Scientist: Our target is a co-chaperone DjlA N-terminal domain-containing protein from Litorimonas cladophorae, possibly just one domain of it. The site spans several helices and their adjoining loops, and the binder is an 89-residue minibinder.

Target sequence: MKNADTDNVMRAVAHILAVTVLLDRRQKDQEMIEFCHSVMTINQRLRPGVILPRKTILSWYEAEREKIAIALANDTDDTFKTQALEKIRDPELRRSVLASIFAICICDYEFQDEEAAFIKIALNIWKSGMPSLDEMTLIAG

Starting design: SDAEDAGLTPEEREERRRRRKKLLKEIRKLMKELRELLKRAKKKQRELRRLIENGEGGEEIEKVAKQVAKLGMMVIQVYAKLEKVILAL

The two are predicted to dock like this:
Amino acid sequence: MKNADTDNVMRAVAHILAVTVLLDRRQKDQEMIEFCHSVMTINQRLRPGVILPRKTILSWYEAEREKIAIALANDTDDTFKTQALEKIRDPELRRSVLASIFAICICDYEFQDEEAAFIKIALNIWKSGMPSLDEMTLIAG
Amino acid sequence: SDAEDAGLTPEEREERRRRRKKLLKEIRKLMKELRELLKRAKKKQRELRRLIENGEGGEEIEKVAKQVAKLGMMVIQVYAKLEKVILAL
Repeated sequence: MKNADTDNVMRAVAHILAVTVLLDRRQKDQEMIEFCHSVMTINQRLRPGVILPRKTILSWYEAEREKIAIALANDTDDTFKTQALEKIRDPELRRSVLASIFAICICDYEFQDEEAAFIKIALNIWKSGMPSLDEMTLIAG
Repeated sequence: SDAEDAGLTPEEREERRRRRKKLLKEIRKLMKELRELLKRAKKKQRELRRLIENGEGGEEIEKVAKQVAKLGMMVIQVYAKLEKVILAL
């Protein structure tokens, strides 16, 4: 897989995980730590030897944050959330991202209804099977 | 969805809301269980790694490896329940 193609895949991964973080309307230091960890972990698996610095991941988040928040506020038919999830097609990558969505959702003390609805959409679209224990424990930081 | 709500009586809408609230409570409970099991599994995995790196005896390594496997099965069972309940929303 060419580096330019995998950069676009990693941006799609980061986009989906940013959606997950922004579904919870409260302040989220722990979710941001888990978000960065998950993107870095998936990058290491997808692109061994390619460094994706934490500050680059954060700059992607900040560049998209307001647009995602606005899109989510207007996503009454789930089109935005569905389109985000459909940017990733590979079943193995989908399992890793699903594990990351769960890791972000479980890292704080309160699980939100909107997060449950998003996971339901992901499960219905992706149908990629259960993440492995190693995926869940490695990504969950 | 809005389309699924069309034609429902007020009583039917309320029953649907109560069912959804009940499912969300179960999901939150299972998410807490998953979080705790993953914490325990990570701790045991680190213990196993330390035993291997320190050259401990094969009996102790096998004992801890079985504990990791057991925690792994519990994680899988909770995740399977979560998947089922989330899909039922």

Colleague: The binder presents two helices to a largely nonpolar surface that includes the target's F102, I106, F111 and M136, with acidic D113 and D134 toward either end. Every structure and effect here comes from computational prediction, and no binding has been measured.

Scientist: What does the replacement L87→Y do, on the binder's second helix?

Colleague: The predicted effect is strongly negative. Tyrosine keeps leucine's packing on target L123 and adds hydrogen bonds involving the backbone at K120 and L123. Binder R28, however, trades its salt bridge with target D113 for a hydrogen bond to the F111 backbone. The larger ring may shift the fit.

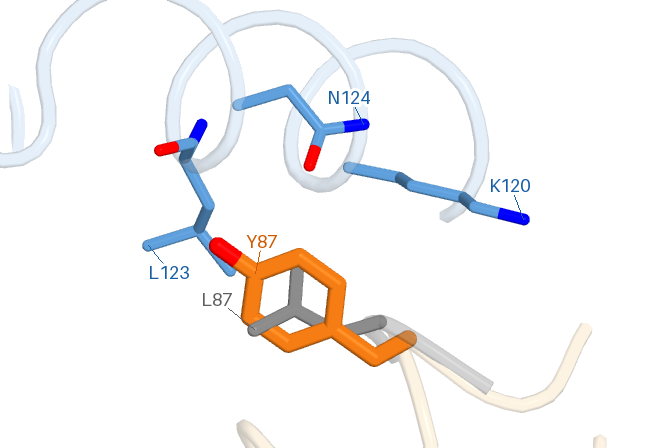
L87→Y near target K120, L123 and N124, with the old side chain gray, the new one orange and target residues blue. Dashes in these pictures mark polar contacts in a single prediction; the text counts only contacts that most of the models share.

Scientist: And M31→W, on the first helix?

Colleague: It ranks far lower. Both side chains contact target F102, C105, I106 and F111, but binder R35 now loses its hold on I106, and K42 its hydrogen bond to the A140 backbone. A rigid indole may displace the helix where flexible methionine fits.

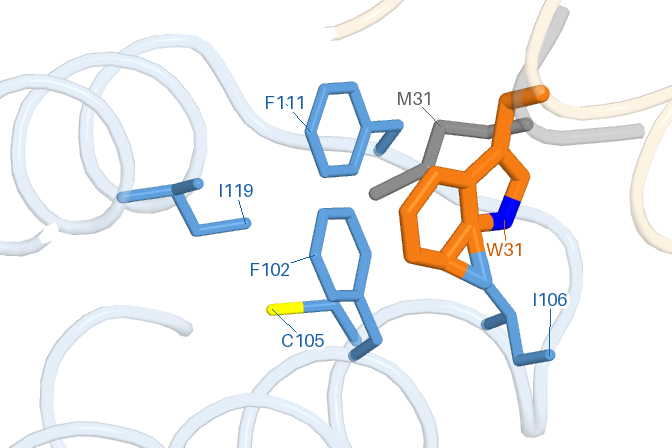
M31→W among target F102, C105, I106 and F111.

Scientist: What about I27→Q + L38→S + L87→A?

Colleague: That is predicted to bind much worse, with no reliable placement of the binder. The original residues cover target F111, M136 and L123 respectively. Polar or smaller substitutes plausibly give up too much nonpolar contact, though no single one can be blamed.

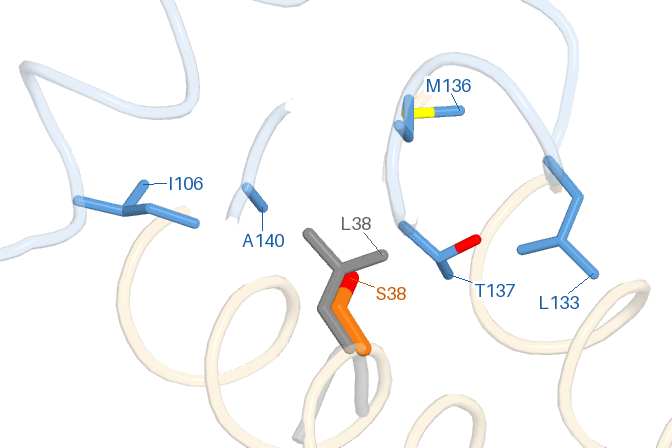
L38→S, overlaid on the earlier pose, near target I106, M136 and T137.

Scientist: How does R28→W + L38→W + Y79→A fare?

Colleague: It is predicted to be strongly deleterious. Binder W28 lies against target Y109, E110 and F111 but cannot form arginine's salt bridge to D113, which binder R20 picks up. W38 extends from target M136 to T137 and A140. Meanwhile, A79 keeps only M130, abandoning F102, P131 and M136. Added bulk apparently fails to make up for the losses.

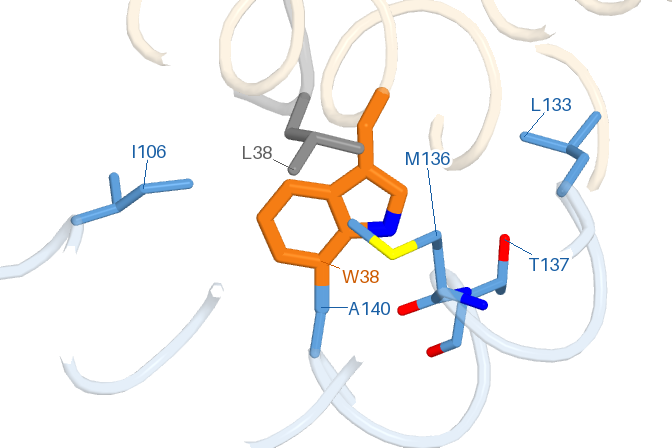
L38→W beside target M136, T137 and A140.

Scientist: Suppose the step is L38→G + K42→R + E83→Y.

Colleague: The ranking falls steeply, and the binding pose becomes uncertain. The original residues meet target M136, the T137 to G141 stretch and L123 respectively. Glycine removes a packing side chain and tends to destabilize helices, but its share of the effect is unknown.

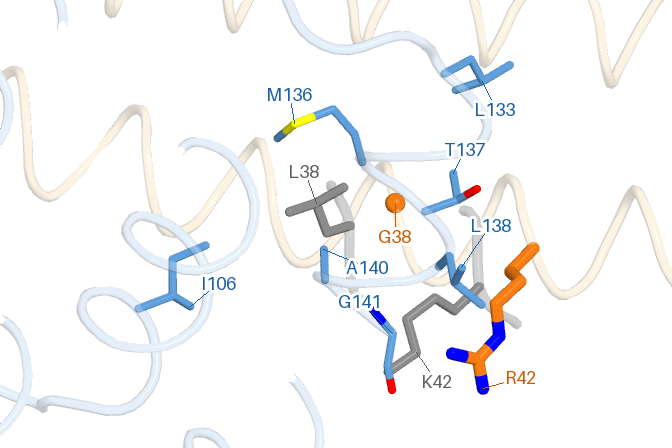
K42→R + L38→G near target M136, T137, A140 and G141.

Scientist: What about E83→R alone?

Colleague: It is predicted to be neutral. Arginine packs on target L123 as glutamate does and adds a hydrogen bond to the S128 backbone. Charge seems to matter little here. The starting sequence remains the working design.

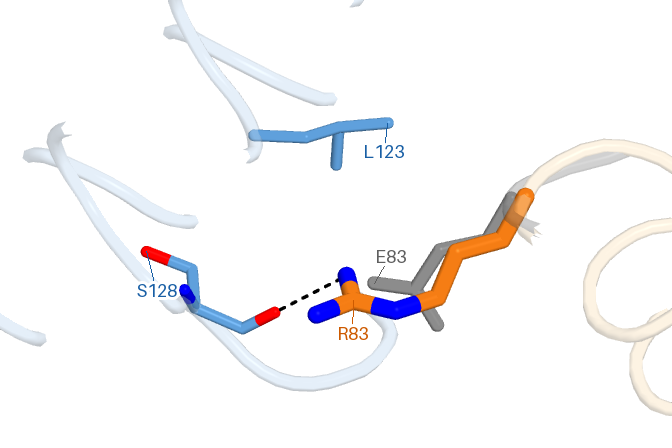
E83→R with target L123 and S128.

Scientist: And K42→I, on the first helix?

Colleague: The predicted effect is positive, and this becomes the working design. Lysine touches target T137 and G141 and hydrogen-bonds to the A140 backbone. Isoleucine gives up that bond and packs on T137 and A140. A compact nonpolar group probably suits their methyl groups better than a charged chain does.

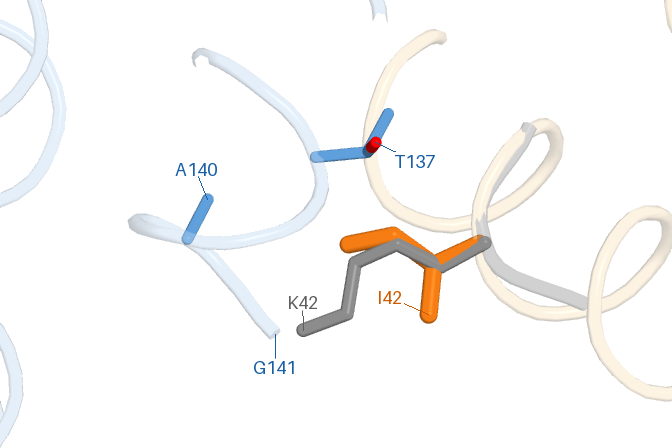
K42→I beside target T137, A140 and G141.

Scientist: From there, what does R28→E + I42→V + I86→E do?

Colleague: It ranks much lower, with no dependable pose. Binder E28 would face target D113 with a like charge, V42 offers less surface to T137 and A140, and E86 puts a charge where isoleucine meets F102, I119, K120 and L123. Any of these could contribute.

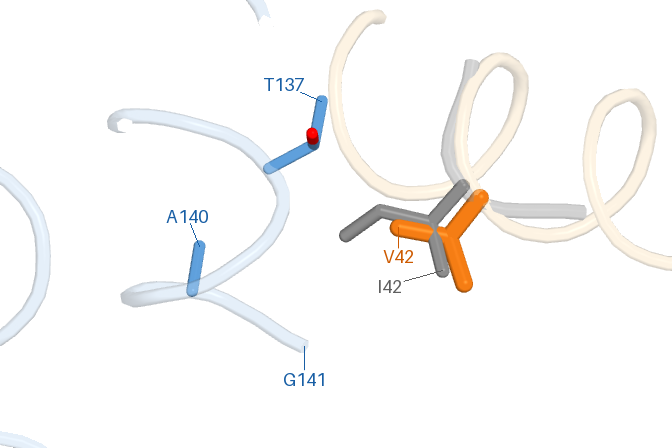
I42→V, overlaid on the earlier pose, near target T137, A140 and G141.

Scientist: What happens with L34→I, on the first helix?

Colleague: Predicted binding is much worse. Leucine rests on target I106, whereas isoleucine makes no consistent target contact. Binder Q45 also loses its hydrogen bond to target T137. Branching closer to the backbone may spoil the packing, even though the two side chains are isomers.

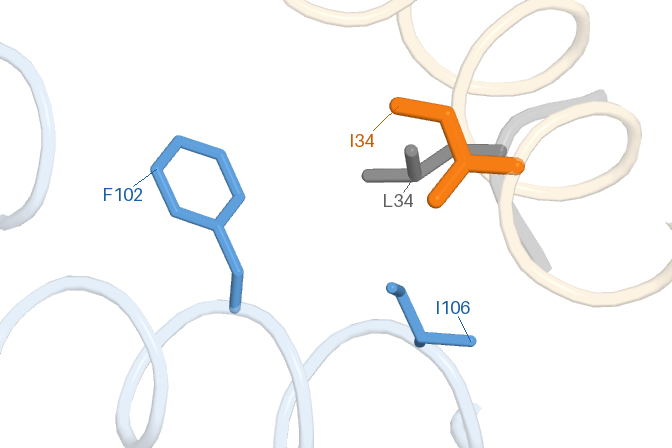
L34→I near target F102 and I106.

Scientist: And L24→M, earlier in that helix?

Colleague: The ranking barely moves. Methionine keeps leucine's contact with target D113 and also reaches A116, to no evident advantage. Leucine stays.

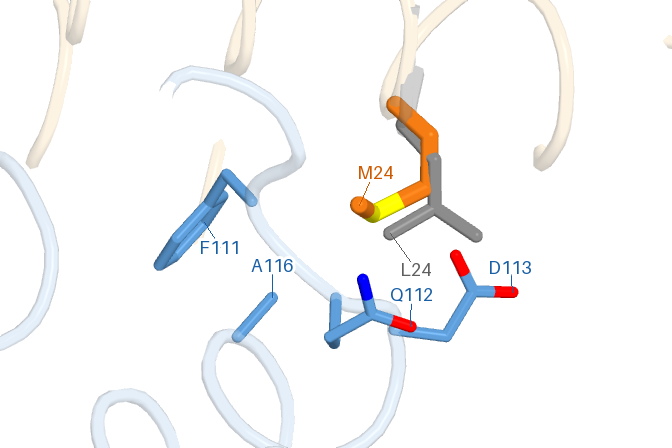
L24→M near target F111, D113 and A116.

Scientist: What about Q45→T?

Colleague: That is predicted to be deleterious. Binder Q45 packs on target T137 and hydrogen-bonds to it, while threonine has no lasting contact with the target. It is probably too short to span the gap.

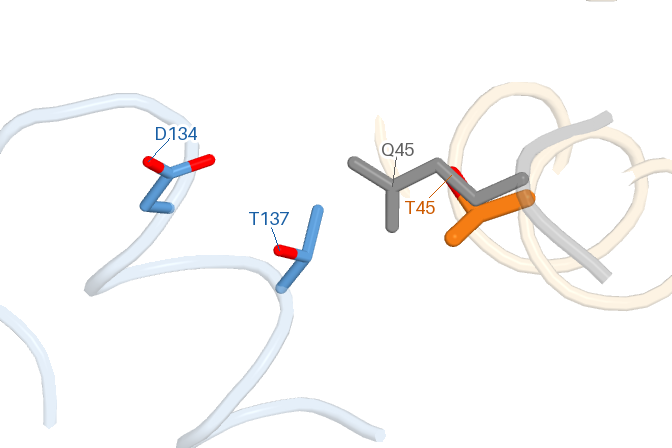
Q45→T near target D134 and T137.

Scientist: How does L24→M + A80→G + I86→M compare?

Colleague: The predicted effect is neutral. Binder M24 again reaches target A116, and position 80 only grazes M130 either way. M86 retains target F102 and I119, exchanging K120 and L123 for F111. Another sizeable nonpolar residue seems acceptable there, but nothing is carried forward.

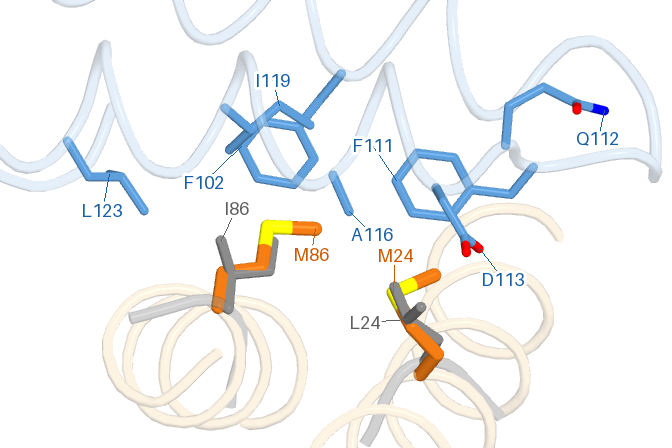
I86→M + L24→M with target F102, F111, D113, A116 and I119.

Scientist: And E36→Q + Y79→M + E83→A?

Colleague: It ranks about level with the working design, which stays. Binder position 36 hardly meets target Y109 in either form, and A83 contacts M130 instead of L123. M79 preserves tyrosine's contacts with target F102, M130, P131 and M136, suggesting that nonpolar bulk counts for more there than the hydroxyl.

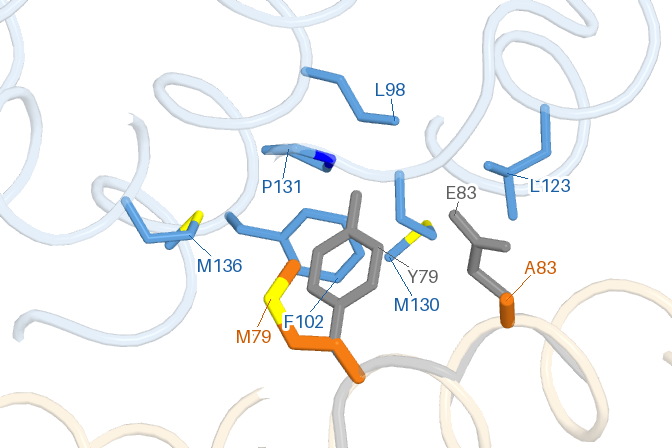
Y79→M + E83→A near target F102, L123, M130, P131 and M136.

Scientist: What comes of R20→H + Q45→N + L89→H?

Colleague: The predicted effect is negative and large. Arginine 20 of the binder only brushes target A117, and its terminal L89 packs on A116. Both histidines now hydrogen-bond to target D113, but binder R28 loses its salt bridge there, and H89 lacks leucine's backbone bond to K120. The shorter N45 scarcely reaches target T137. Trouble at either end could be responsible.

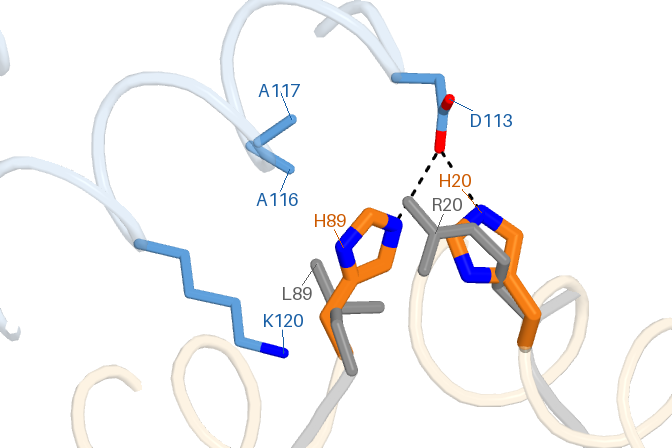
L89→H + R20→H near target D113, A116, A117 and K120.

Scientist: What about I27→M + M31→I + L38→E?

Colleague: This is predicted to bind far worse, and the binder's position is unresolved. Binder I27 and M31 share target F111, with M31 also on F102 and I106. The step reshapes that cluster and puts a charge where L38 meets target M136. The effects cannot be separated.

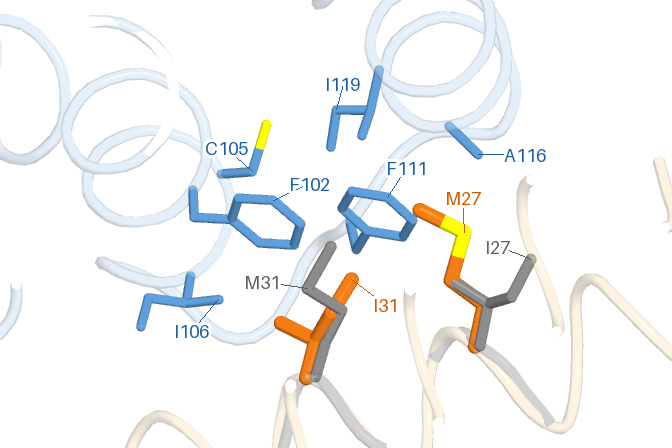
M31→I + I27→M, overlaid on the earlier pose, near target F102, I106 and F111.

Scientist: And Q45→K + G72→K + Y79→F?

Colleague: It ranks higher and becomes the working design. Binder K45 keeps glutamine's packing and hydrogen bond with target T137 and adds a salt bridge to D134. K72 also pairs with D134 and packs on target L133, which glycine barely reaches. F79 keeps tyrosine's contacts. Charge complementarity is a plausible explanation, though no replacement is tested alone.

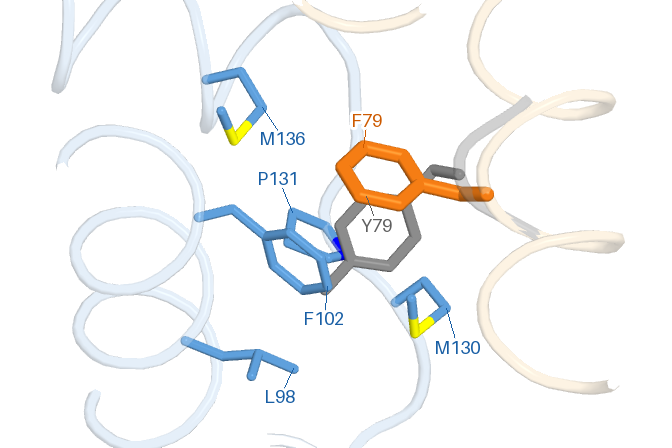
Y79→F with target F102, M130, P131 and M136.

Scientist: What does L24→M do in this background?

Colleague: It is again predicted to be neutral. Methionine adds target A116 to the D113 contact, and binder R28 gains a salt bridge to target E110, while binder L34 slips off I106. The working design keeps leucine.

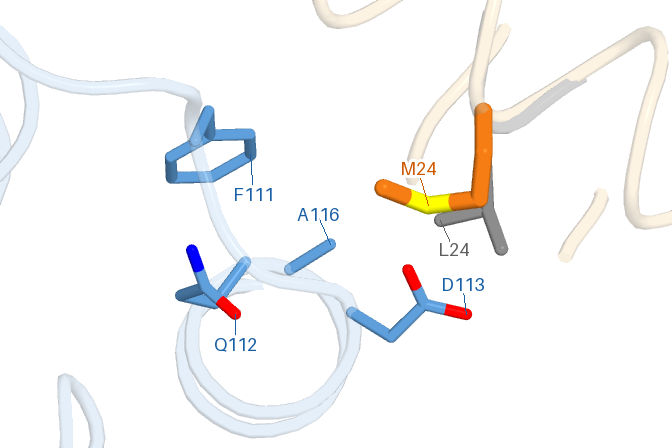
L24→M beside target F111, D113 and A116.

Scientist: And I76→D, on the second helix?

Colleague: Predicted binding is essentially unchanged. Isoleucine has no stable target contact in this design, and aspartate only skims target S132. The charge is probably tolerated because it lies outside the packed interface. It is not carried forward.

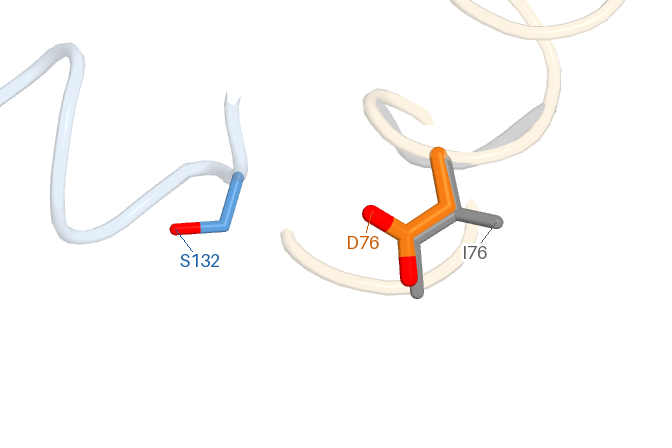
I76→D near target S132.

Scientist: Which design is best overall?

Colleague: The one carrying K42→I + Q45→K + G72→K + Y79→F. It ranks above the start, and its interface is predicted with confidence.

Final design: SDAEDAGLTPEEREERRRRRKKLLKEIRKLMKELRELLKRAIKKKRELRRLIENGEGGEEIEKVAKQVAKLKMMVIQVFAKLEKVILAL

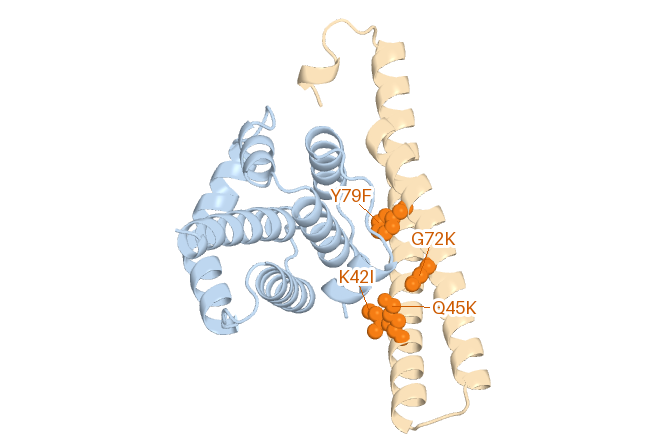
The final complex, with the target pale blue, the binder pale orange and side chains that differ from the start as orange spheres.

Scientist: So what does this target want from a binder?

Colleague: The predictions favor a closely fitted nonpolar core. Binder I27, M31, L34 and L38 cover target F111, F102, I106 and M136, with R35 hydrogen-bonding to the backbone of target I106 and C107. On the second helix, positions 79 and 86 suit sizeable nonpolar residues against target F102, and L87 fits on L123.

Around that core, they favor isoleucine at binder 42 against target T137 and A140, a long polar side chain at 45, lysines at 45 and 72 near target D134, and R28 paired with target D113. Binder positions 24, 76 and 83 have some latitude.

They disfavor tryptophan at binder 31, isoleucine at 34, tyrosine at 87 and short side chains at 45. Shrinking core residues or giving them a charge also looks risky, although that evidence comes only from combined replacements.